Tuning a nanobody against a DUF5753 protein

The target is a DUF5753 domain-containing protein from Actinomadura: MSAATKTATAKTCPAWCAGDHADSADYRHHQGRGITPTFGLYASISWSEPLTATARAMDAGPKVFFKVGDGSLSLTAQQATDLAEVMEELERDDAAGLLRDMVARIERAS

The starting nanobody, numbered sequentially along its chain, is: DVQLVESGGGLVQPGGSLRLSCAASESIAGIFLMAWYRQGPGEQRELVAVIADDGQTLYADSVKGRFTISRDNAKNMVYLLMSNLRPEDTAVYYCNRPFHEPWGQGTQVTVSS

In silico complex, binder last:
Amino acid sequence: MSAATKTATAKTCPAWCAGDHADSADYRHHQGRGITPTFGLYASISWSEPLTATARAMDAGPKVFFKVGDGSLSLTAQQATDLAEVMEELERDDAAGLLRDMVARIERAS
Amino acid sequence: DVQLVESGGGLVQPGGSLRLSCAASESIAGIFLMAWYRQGPGEQRELVAVIADDGQTLYADSVKGRFTISRDNAKNMVYLLMSNLRPEDTAVYYCNRPFHEPWGQGTQVTVSS
């Protein structure tokens, strides 16, 4: 029976990864630090890195978890970019900036 | 690309209500964001409301609490319920994916006493 104890130091971690992983047979789960620039906004990045060929076929890449007010969304990098543009049009530059920051972190690690 | 046909506009008095409809020529079920825009006389087109494929909504501050966007993916329809209308809501209203062309003809909303 495996223990859930981790001191993760992997050279293959995305730069945004906080270093703690929860692994399964098929996936290594990366989680970045959540960012809350102001009340009512939150984002973090996660990625279920595939460890098998079957899992790699299903890989959608890193996701941005994004909360604004009462709503939350799990976004691809492209969806986060699209939403940031919408937030700019709605004059919510704080939300747009958070989304663009998350996308930039994903893109730097790829 | 997707053809979009807006309808439901008209002349209404201040404080009145209208429901706009947008019929899409293709499935919208796989489209992440659908939106309503409006363009007043001599103005640039501006974003009014957005709805994601999971039903989450976002609104311009000028319409929050008065307008409700919704979508029916099974019917390929997007709606805008407008309440407590004001003269400054007078515009041609357009439905589209954000930042996509082409635009439909739009539907005119005129709020006047």

All structures and outcomes here come from computation, and none has been measured in the laboratory.

Problem: The first mutant combines F32L in the binder's CDR1 loop with D54A in CDR2. What do these smaller side chains do?

Solution: Predicted affinity falls, and the starting design stays. Binder F32 rests against target L75 and Q79, while D54 only grazes target S72 and L73. The mutant has no reliably modelled complex. Losing the aromatic ring is the likelier cause, but the paired edits cannot be separated.

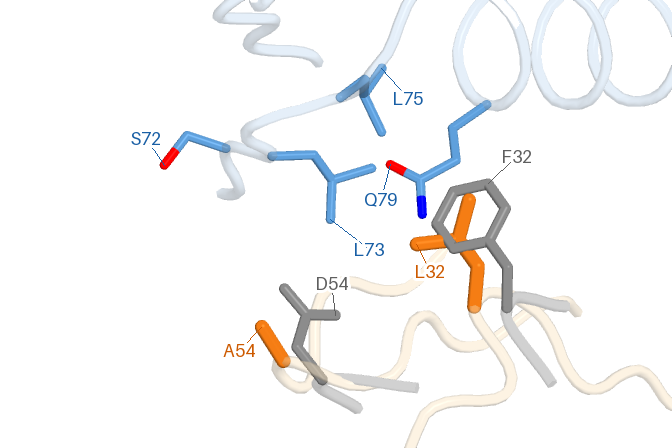
F32L and D54A with target S72, L73, L75 and Q79, showing old side chains in gray, new ones in orange and target residues in blue. Dashes in these pictures mark polar contacts in a single prediction; a bond that most other predictions lack is treated as absent in the text.

Problem: What if binder position 32 keeps its ring and gains a hydroxyl, through F32Y alone?

Solution: This mutant ranks lower than the start and is dropped. Phenylalanine sits against target L75 and Q79, but with tyrosine the binder cannot be placed with confidence. The site may lack the room or the hydrogen-bond partner that a hydroxyl needs.

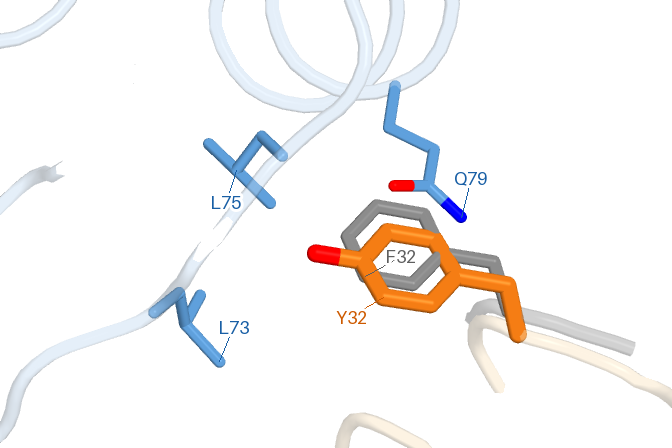
F32Y with target L73, L75 and Q79.

Problem: Next door in CDR1, L33I moves the side chain's branch closer to the backbone. How does it compare with the start?

Solution: It brings a large predicted loss, so leucine stays. Binder L33 only brushes target D82 and V86, and the mutant yields no dependable binding geometry. Such light contacts do not explain so large an effect, though the new branch might disturb the shape of the loop.

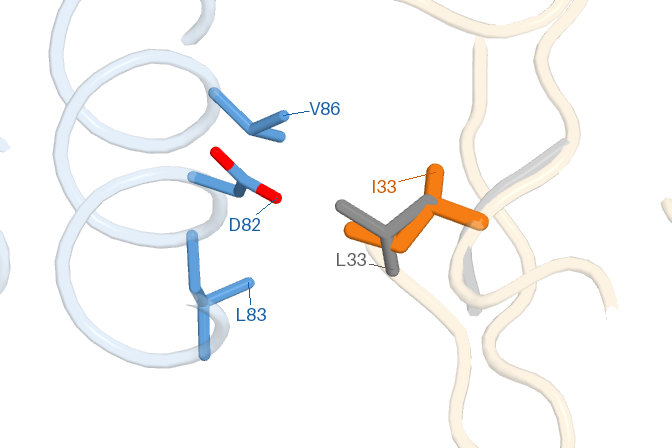
L33I laid onto the earlier design's pose, with target D82, L83 and V86.

Problem: L58E puts a charge in CDR2, and F99Y adds a hydroxyl in CDR3. How do they fare together?

Solution: Predicted affinity rises, making this the best design so far. Binder E58 keeps leucine's contact with target M87 and adds a salt bridge to target R92. Where F99 lay against target E85 and E89, Y99 still leans on E85 and forms hydrogen bonds to its backbone and to E89. Binder L33 also gains contact with target L83. Both edits add polar partners while retaining packing, so either or both may account for the gain.

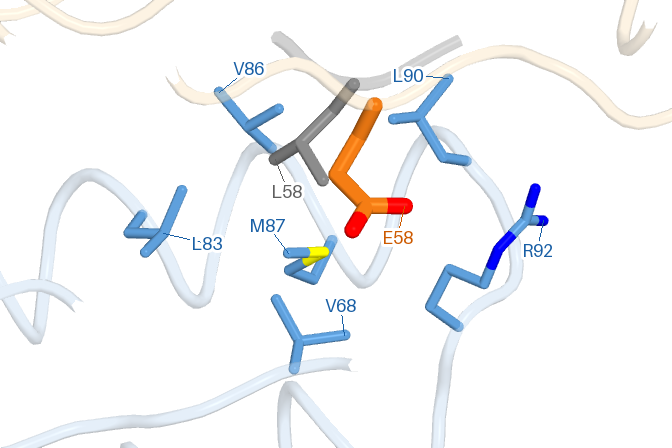
L58E with target V68, L83, V86, M87, L90 and R92.

Problem: With L58E and F99Y carried forward, what does A52T in CDR2 do?

Solution: The mutant ranks higher, and the edit is kept. Alanine scarcely reaches L73 on a target strand, whereas threonine settles against it. Binder L33 also gains packing with target V86. A modest increase in size plausibly fills a small gap.

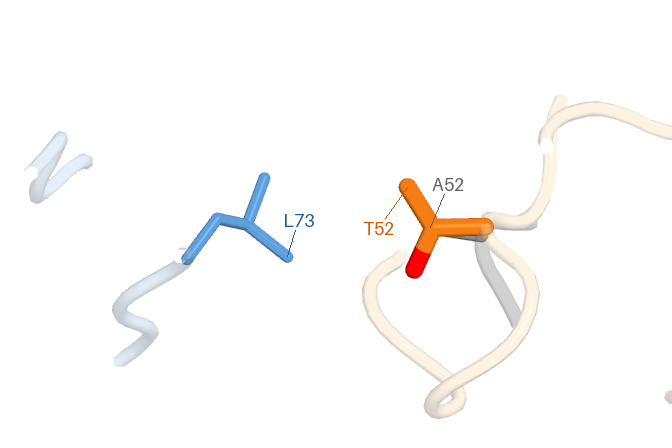
A52T with target L73.

Problem: E58T puts a short, neutral side chain in place of the CDR2 glutamate. What follows?

Solution: Predicted affinity falls sharply, and E58 is retained. Glutamate lies against target M87 and pairs with target R92. With threonine the binder adopts a different pose, in which T58 hydrogen-bonds to target E89 and touches L90. Since uncharged leucine also reaches M87, the loss may reflect shorter reach as well as the missing charge.

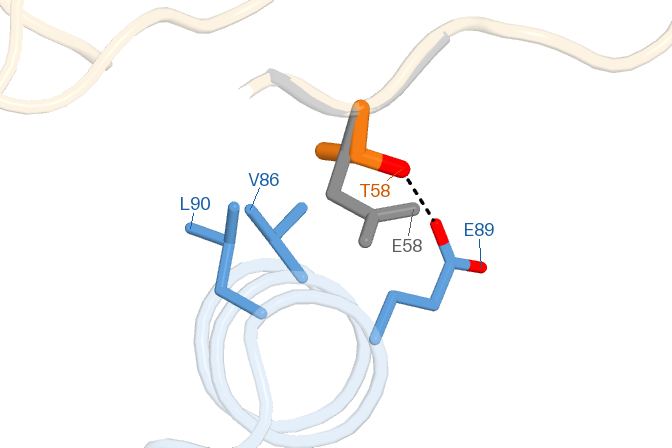
E58T with target V86, E89 and L90, with the old binder laid onto the new pose.

Problem: Y59S removes an aromatic ring from CDR2. How does the design respond?

Solution: Predicted affinity is essentially unchanged, and the edit is not adopted. Binder Y59 hydrogen-bonds to target R92 through its backbone, and S59 does the same. A main-chain contact can survive a very different side chain, which probably explains the tolerance.

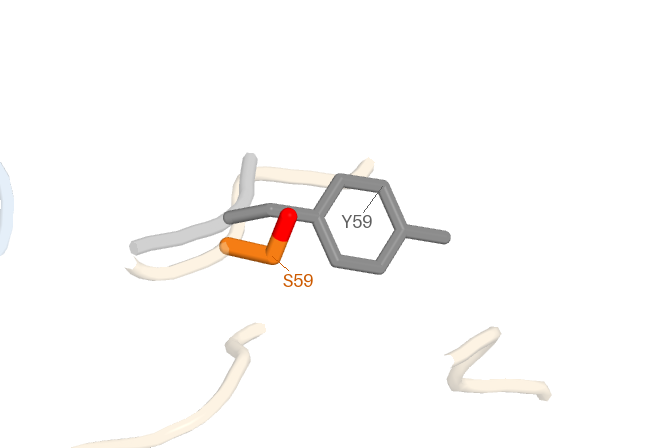
Y59S, with no target residue near enough to be drawn.

Problem: Q56F exchanges a polar amide in CDR2 for an aromatic ring. Where does this mutant rank?

Solution: It outperforms the best design so far in silico and takes its place. Binder Q56 contacts target G71 and L73, while F56 meets V68, L73 and M87, a nonpolar patch spanning strands and helix. That surface probably suits a hydrophobic ring better than an amide. Elsewhere, binder F32 gains contact with target D82, and binder E58 with target L90 and R92, although binder T52 loosens from target L73.

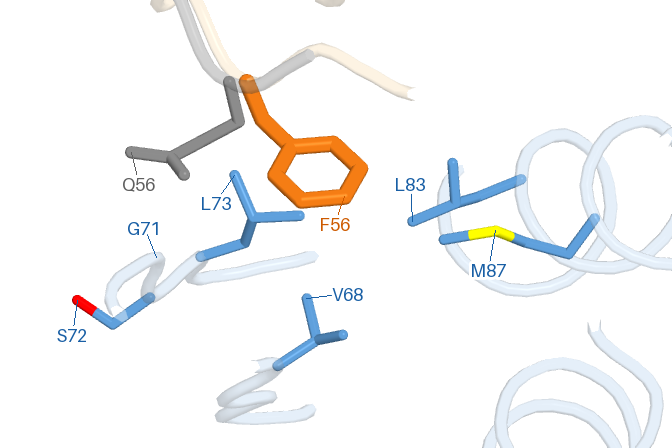
Q56F with target V68, G71, S72, L73, L83 and M87.

Problem: With F56 now in place, what comes of making CDR2 more hydrophobic through D53L?

Solution: The predicted effect is neutral, so D53 stays. Neither aspartate nor leucine makes lasting contact with the target, so the added hydrophobic surface seems to have no partner. Binder F32 loses its contact with target D82 at no evident cost.

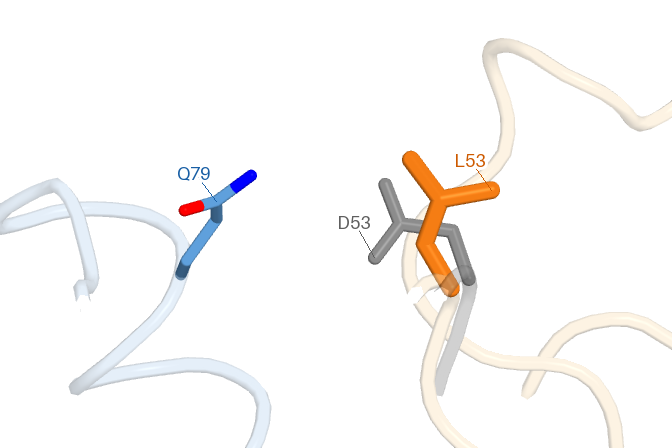
D53L with target Q79.

Problem: F32G removes a CDR1 side chain, while Y59F removes a CDR2 hydroxyl. What is their joint effect?

Solution: It is a large predicted loss, and neither edit is kept. Binder F32 covers target L75, Q79 and D82, whereas glycine only skims Q79. Binder F59 preserves the backbone bond to target R92, and new packing between binder D54 and target L73 does not compensate. The contacts point to the missing ring at position 32, though this mutant does not isolate it.

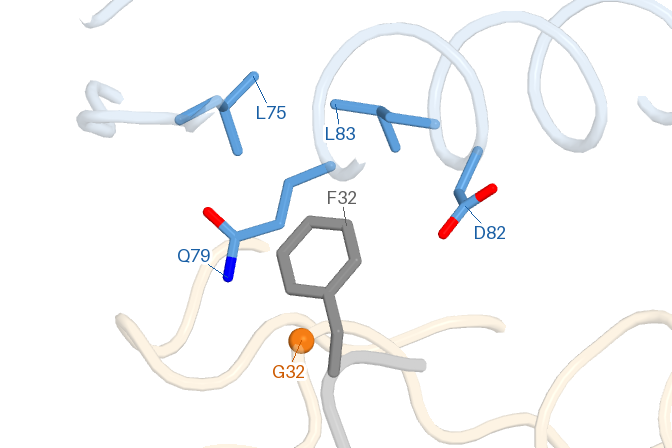
F32G with target L75, Q79, D82 and L83.

Problem: How does the binder fare with T52F in CDR2 and P98I in CDR3?

Solution: It ranks far lower, and both edits are discarded. In the best design so far, binder T52 lightly touches target L73 and binder P98 sits against target V86. No trustworthy complex emerges for the mutant. Phenylalanine may crowd the interface, replacing the rigid proline may reshape CDR3, or both may happen.

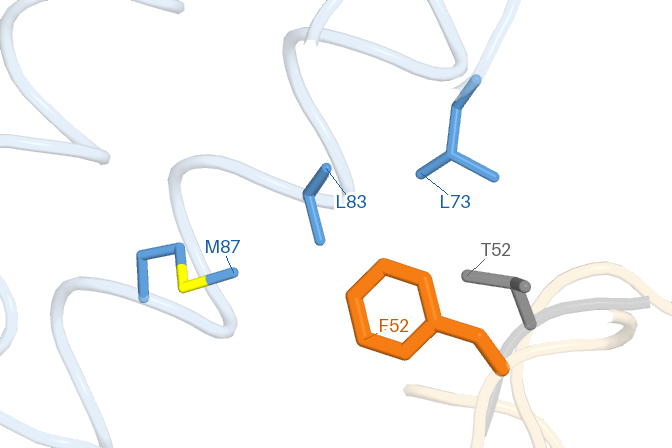
T52F with target L73, L83 and M87.

Problem: What happens when F32G in CDR1 is paired with a larger CDR2 ring, Y59W?

Solution: The predicted effect is strongly negative, and the mutant is set aside. Binder G32 holds none of phenylalanine's contacts with target L75, Q79 and D82, and binder L33 loses its packing with target V86. Binder W59 keeps the usual backbone bond to target R92. Binder K64 no longer lies close to the like charge of R92, but any relief appears too small to offset the lost CDR1 packing.

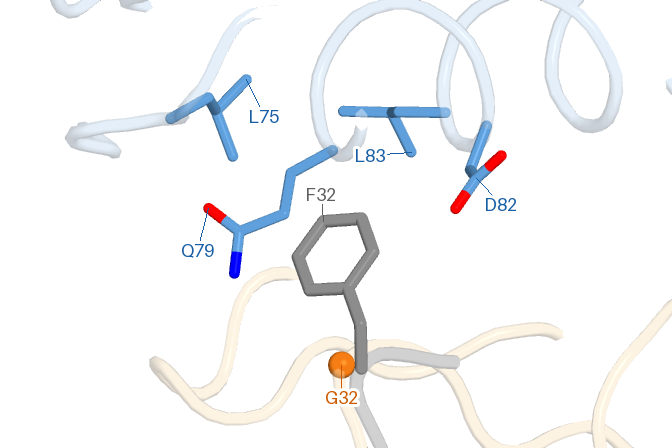
F32G with target L75, Q79, D82 and L83.

Problem: What does an aliphatic side chain do at that CDR2 position, with Y59L as the only edit?

Solution: The mutant ranks about level with the best design so far, which keeps Y59. Leucine makes the same backbone hydrogen bond to target R92. Together with Y59S, this supports the inference that F32G causes the losses in the mutants pairing it with Y59F or Y59W.

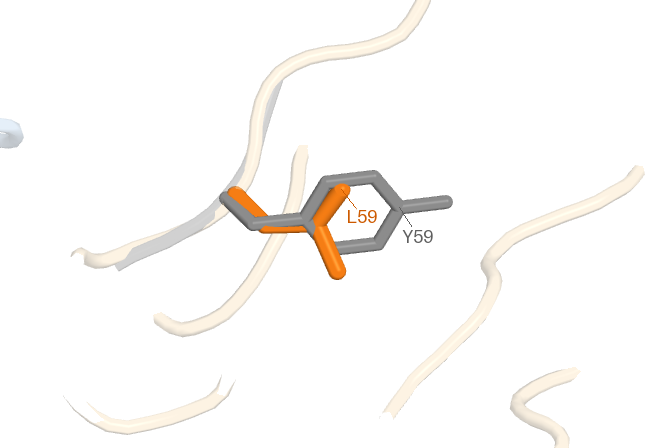
Y59L, with no target residue close enough to appear.

Problem: D54N removes a negative charge from CDR2 with little change in shape. Does the ranking move?

Solution: Predicted affinity holds about steady, and D54 remains. Aspartate grazes target L73, and asparagine grazes S72 and L73, suggesting a peripheral position where charge matters little. Binder F32 again gives up its contact with target D82 without a clear penalty.

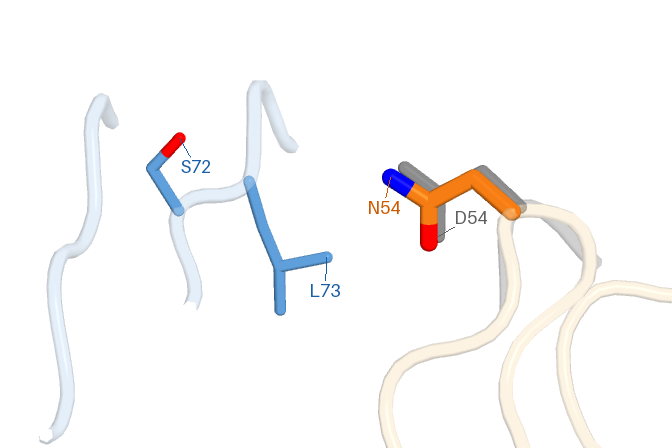
D54N with target S72 and L73.

Problem: F32W enlarges the CDR1 ring, and T52N puts an amide in CDR2. What is the result?

Solution: The mutant underperforms in silico and is not carried forward. Binder W32 keeps target L75 and Q79 but trades D82 for L83, while N52, like threonine, only brushes target L73. Meanwhile binder L33 loses its packing with target D82, L83 and V86. The bulkier ring may lift its neighbour off the helix, although T52N could contribute.

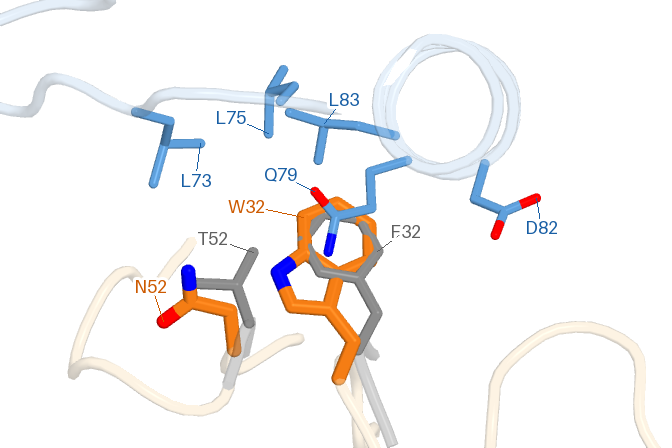
F32W and T52N with target L73, L75, Q79, D82 and L83.

Problem: How does the single CDR2 edit T52W compare with the best design so far?

Solution: Predicted affinity falls steeply, so threonine stays. Binder T52 makes only glancing contact with target L73, and with tryptophan no convincing arrangement of the complex is found. Crowding is a reasonable inference, and it would also fit the mutant containing T52F. A light contact need not mean that there is room to spare.

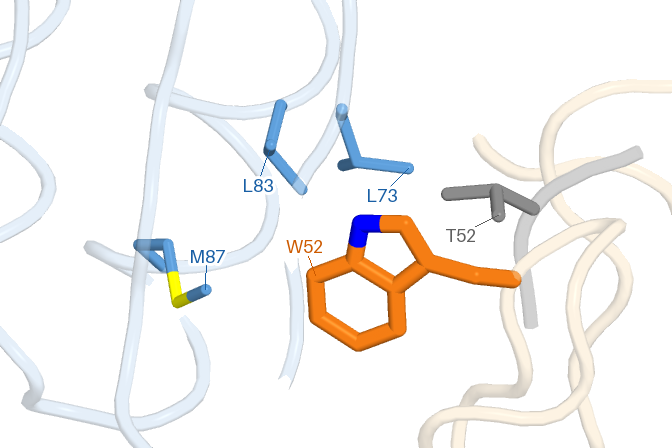
T52W with target L73, L83 and M87.

Problem: F32D and Y59D place acidic side chains in CDR1 and CDR2. What do they do?

Solution: They produce a large predicted loss and are dropped. Binder D32 touches target Q79 but loses phenylalanine's contacts with L75 and D82. A carboxylate is probably a poor match near a leucine and another acid. Binder D59 retains the backbone bond to target R92, making position 32 the likelier cause. Added contact between binder Y99 and target V86 does not rescue the mutant.

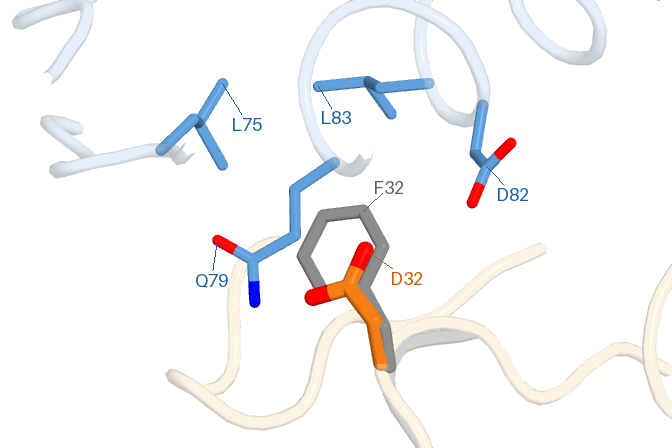
F32D with target L75, Q79, D82 and L83.

The best design overall carries A52T, Q56F, L58E and F99Y. It ranks far higher than the start, and its interface is predicted with confidence.

Its sequence is: DVQLVESGGGLVQPGGSLRLSCAASESIAGIFLMAWYRQGPGEQRELVAVITDDGFTEYADSVKGRFTISRDNAKNMVYLLMSNLRPEDTAVYYCNRPYHEPWGQGTQVTVSS

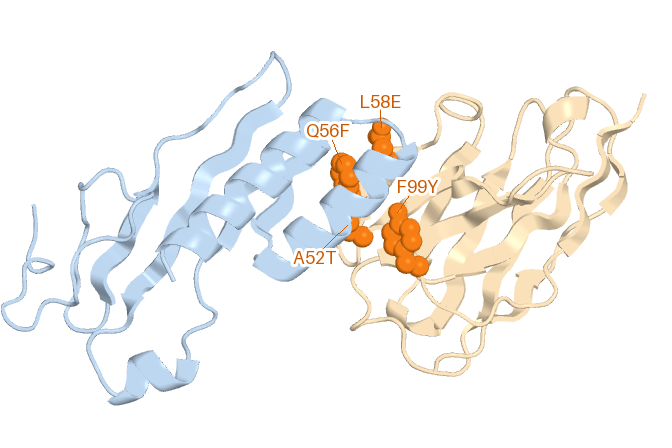
The whole final complex, with the target in pale blue, the binder in pale orange and the side chains that differ from the start as orange spheres.

For this target, the predictions favor a binder that covers the helical face running from Q79 to L90 and the nonpolar strand residues beside it. Phenylalanine is the preferred residue among those tried at binder position 32, against target L75, Q79 and D82, with leucine at 33 against target D82, L83 and V86. Binder L47, V50 and P98 add nonpolar packing around target V86. A hydrophobic ring at binder position 56 suits target V68, L73 and M87, while position 52 favors a compact residue such as threonine.

The favored polar contacts centre on target R92, which forms salt bridges with binder E58 and D61 and a hydrogen bond with the backbone of binder residue 59. Tyrosine at binder position 99 bonds to the backbone of target E85, although its predicted benefit is seen only together with L58E.

The predictions argue against shrinking, charging or adding a hydroxyl to binder F32, and probably against enlarging it, though only F32Y is tested alone. They also disfavor isoleucine at 33, large aromatics at 52 and threonine at 58. The single edits at binder positions 53, 54 and 59 leave predicted affinity about the same, suggesting that these side chains offer some freedom but little to gain.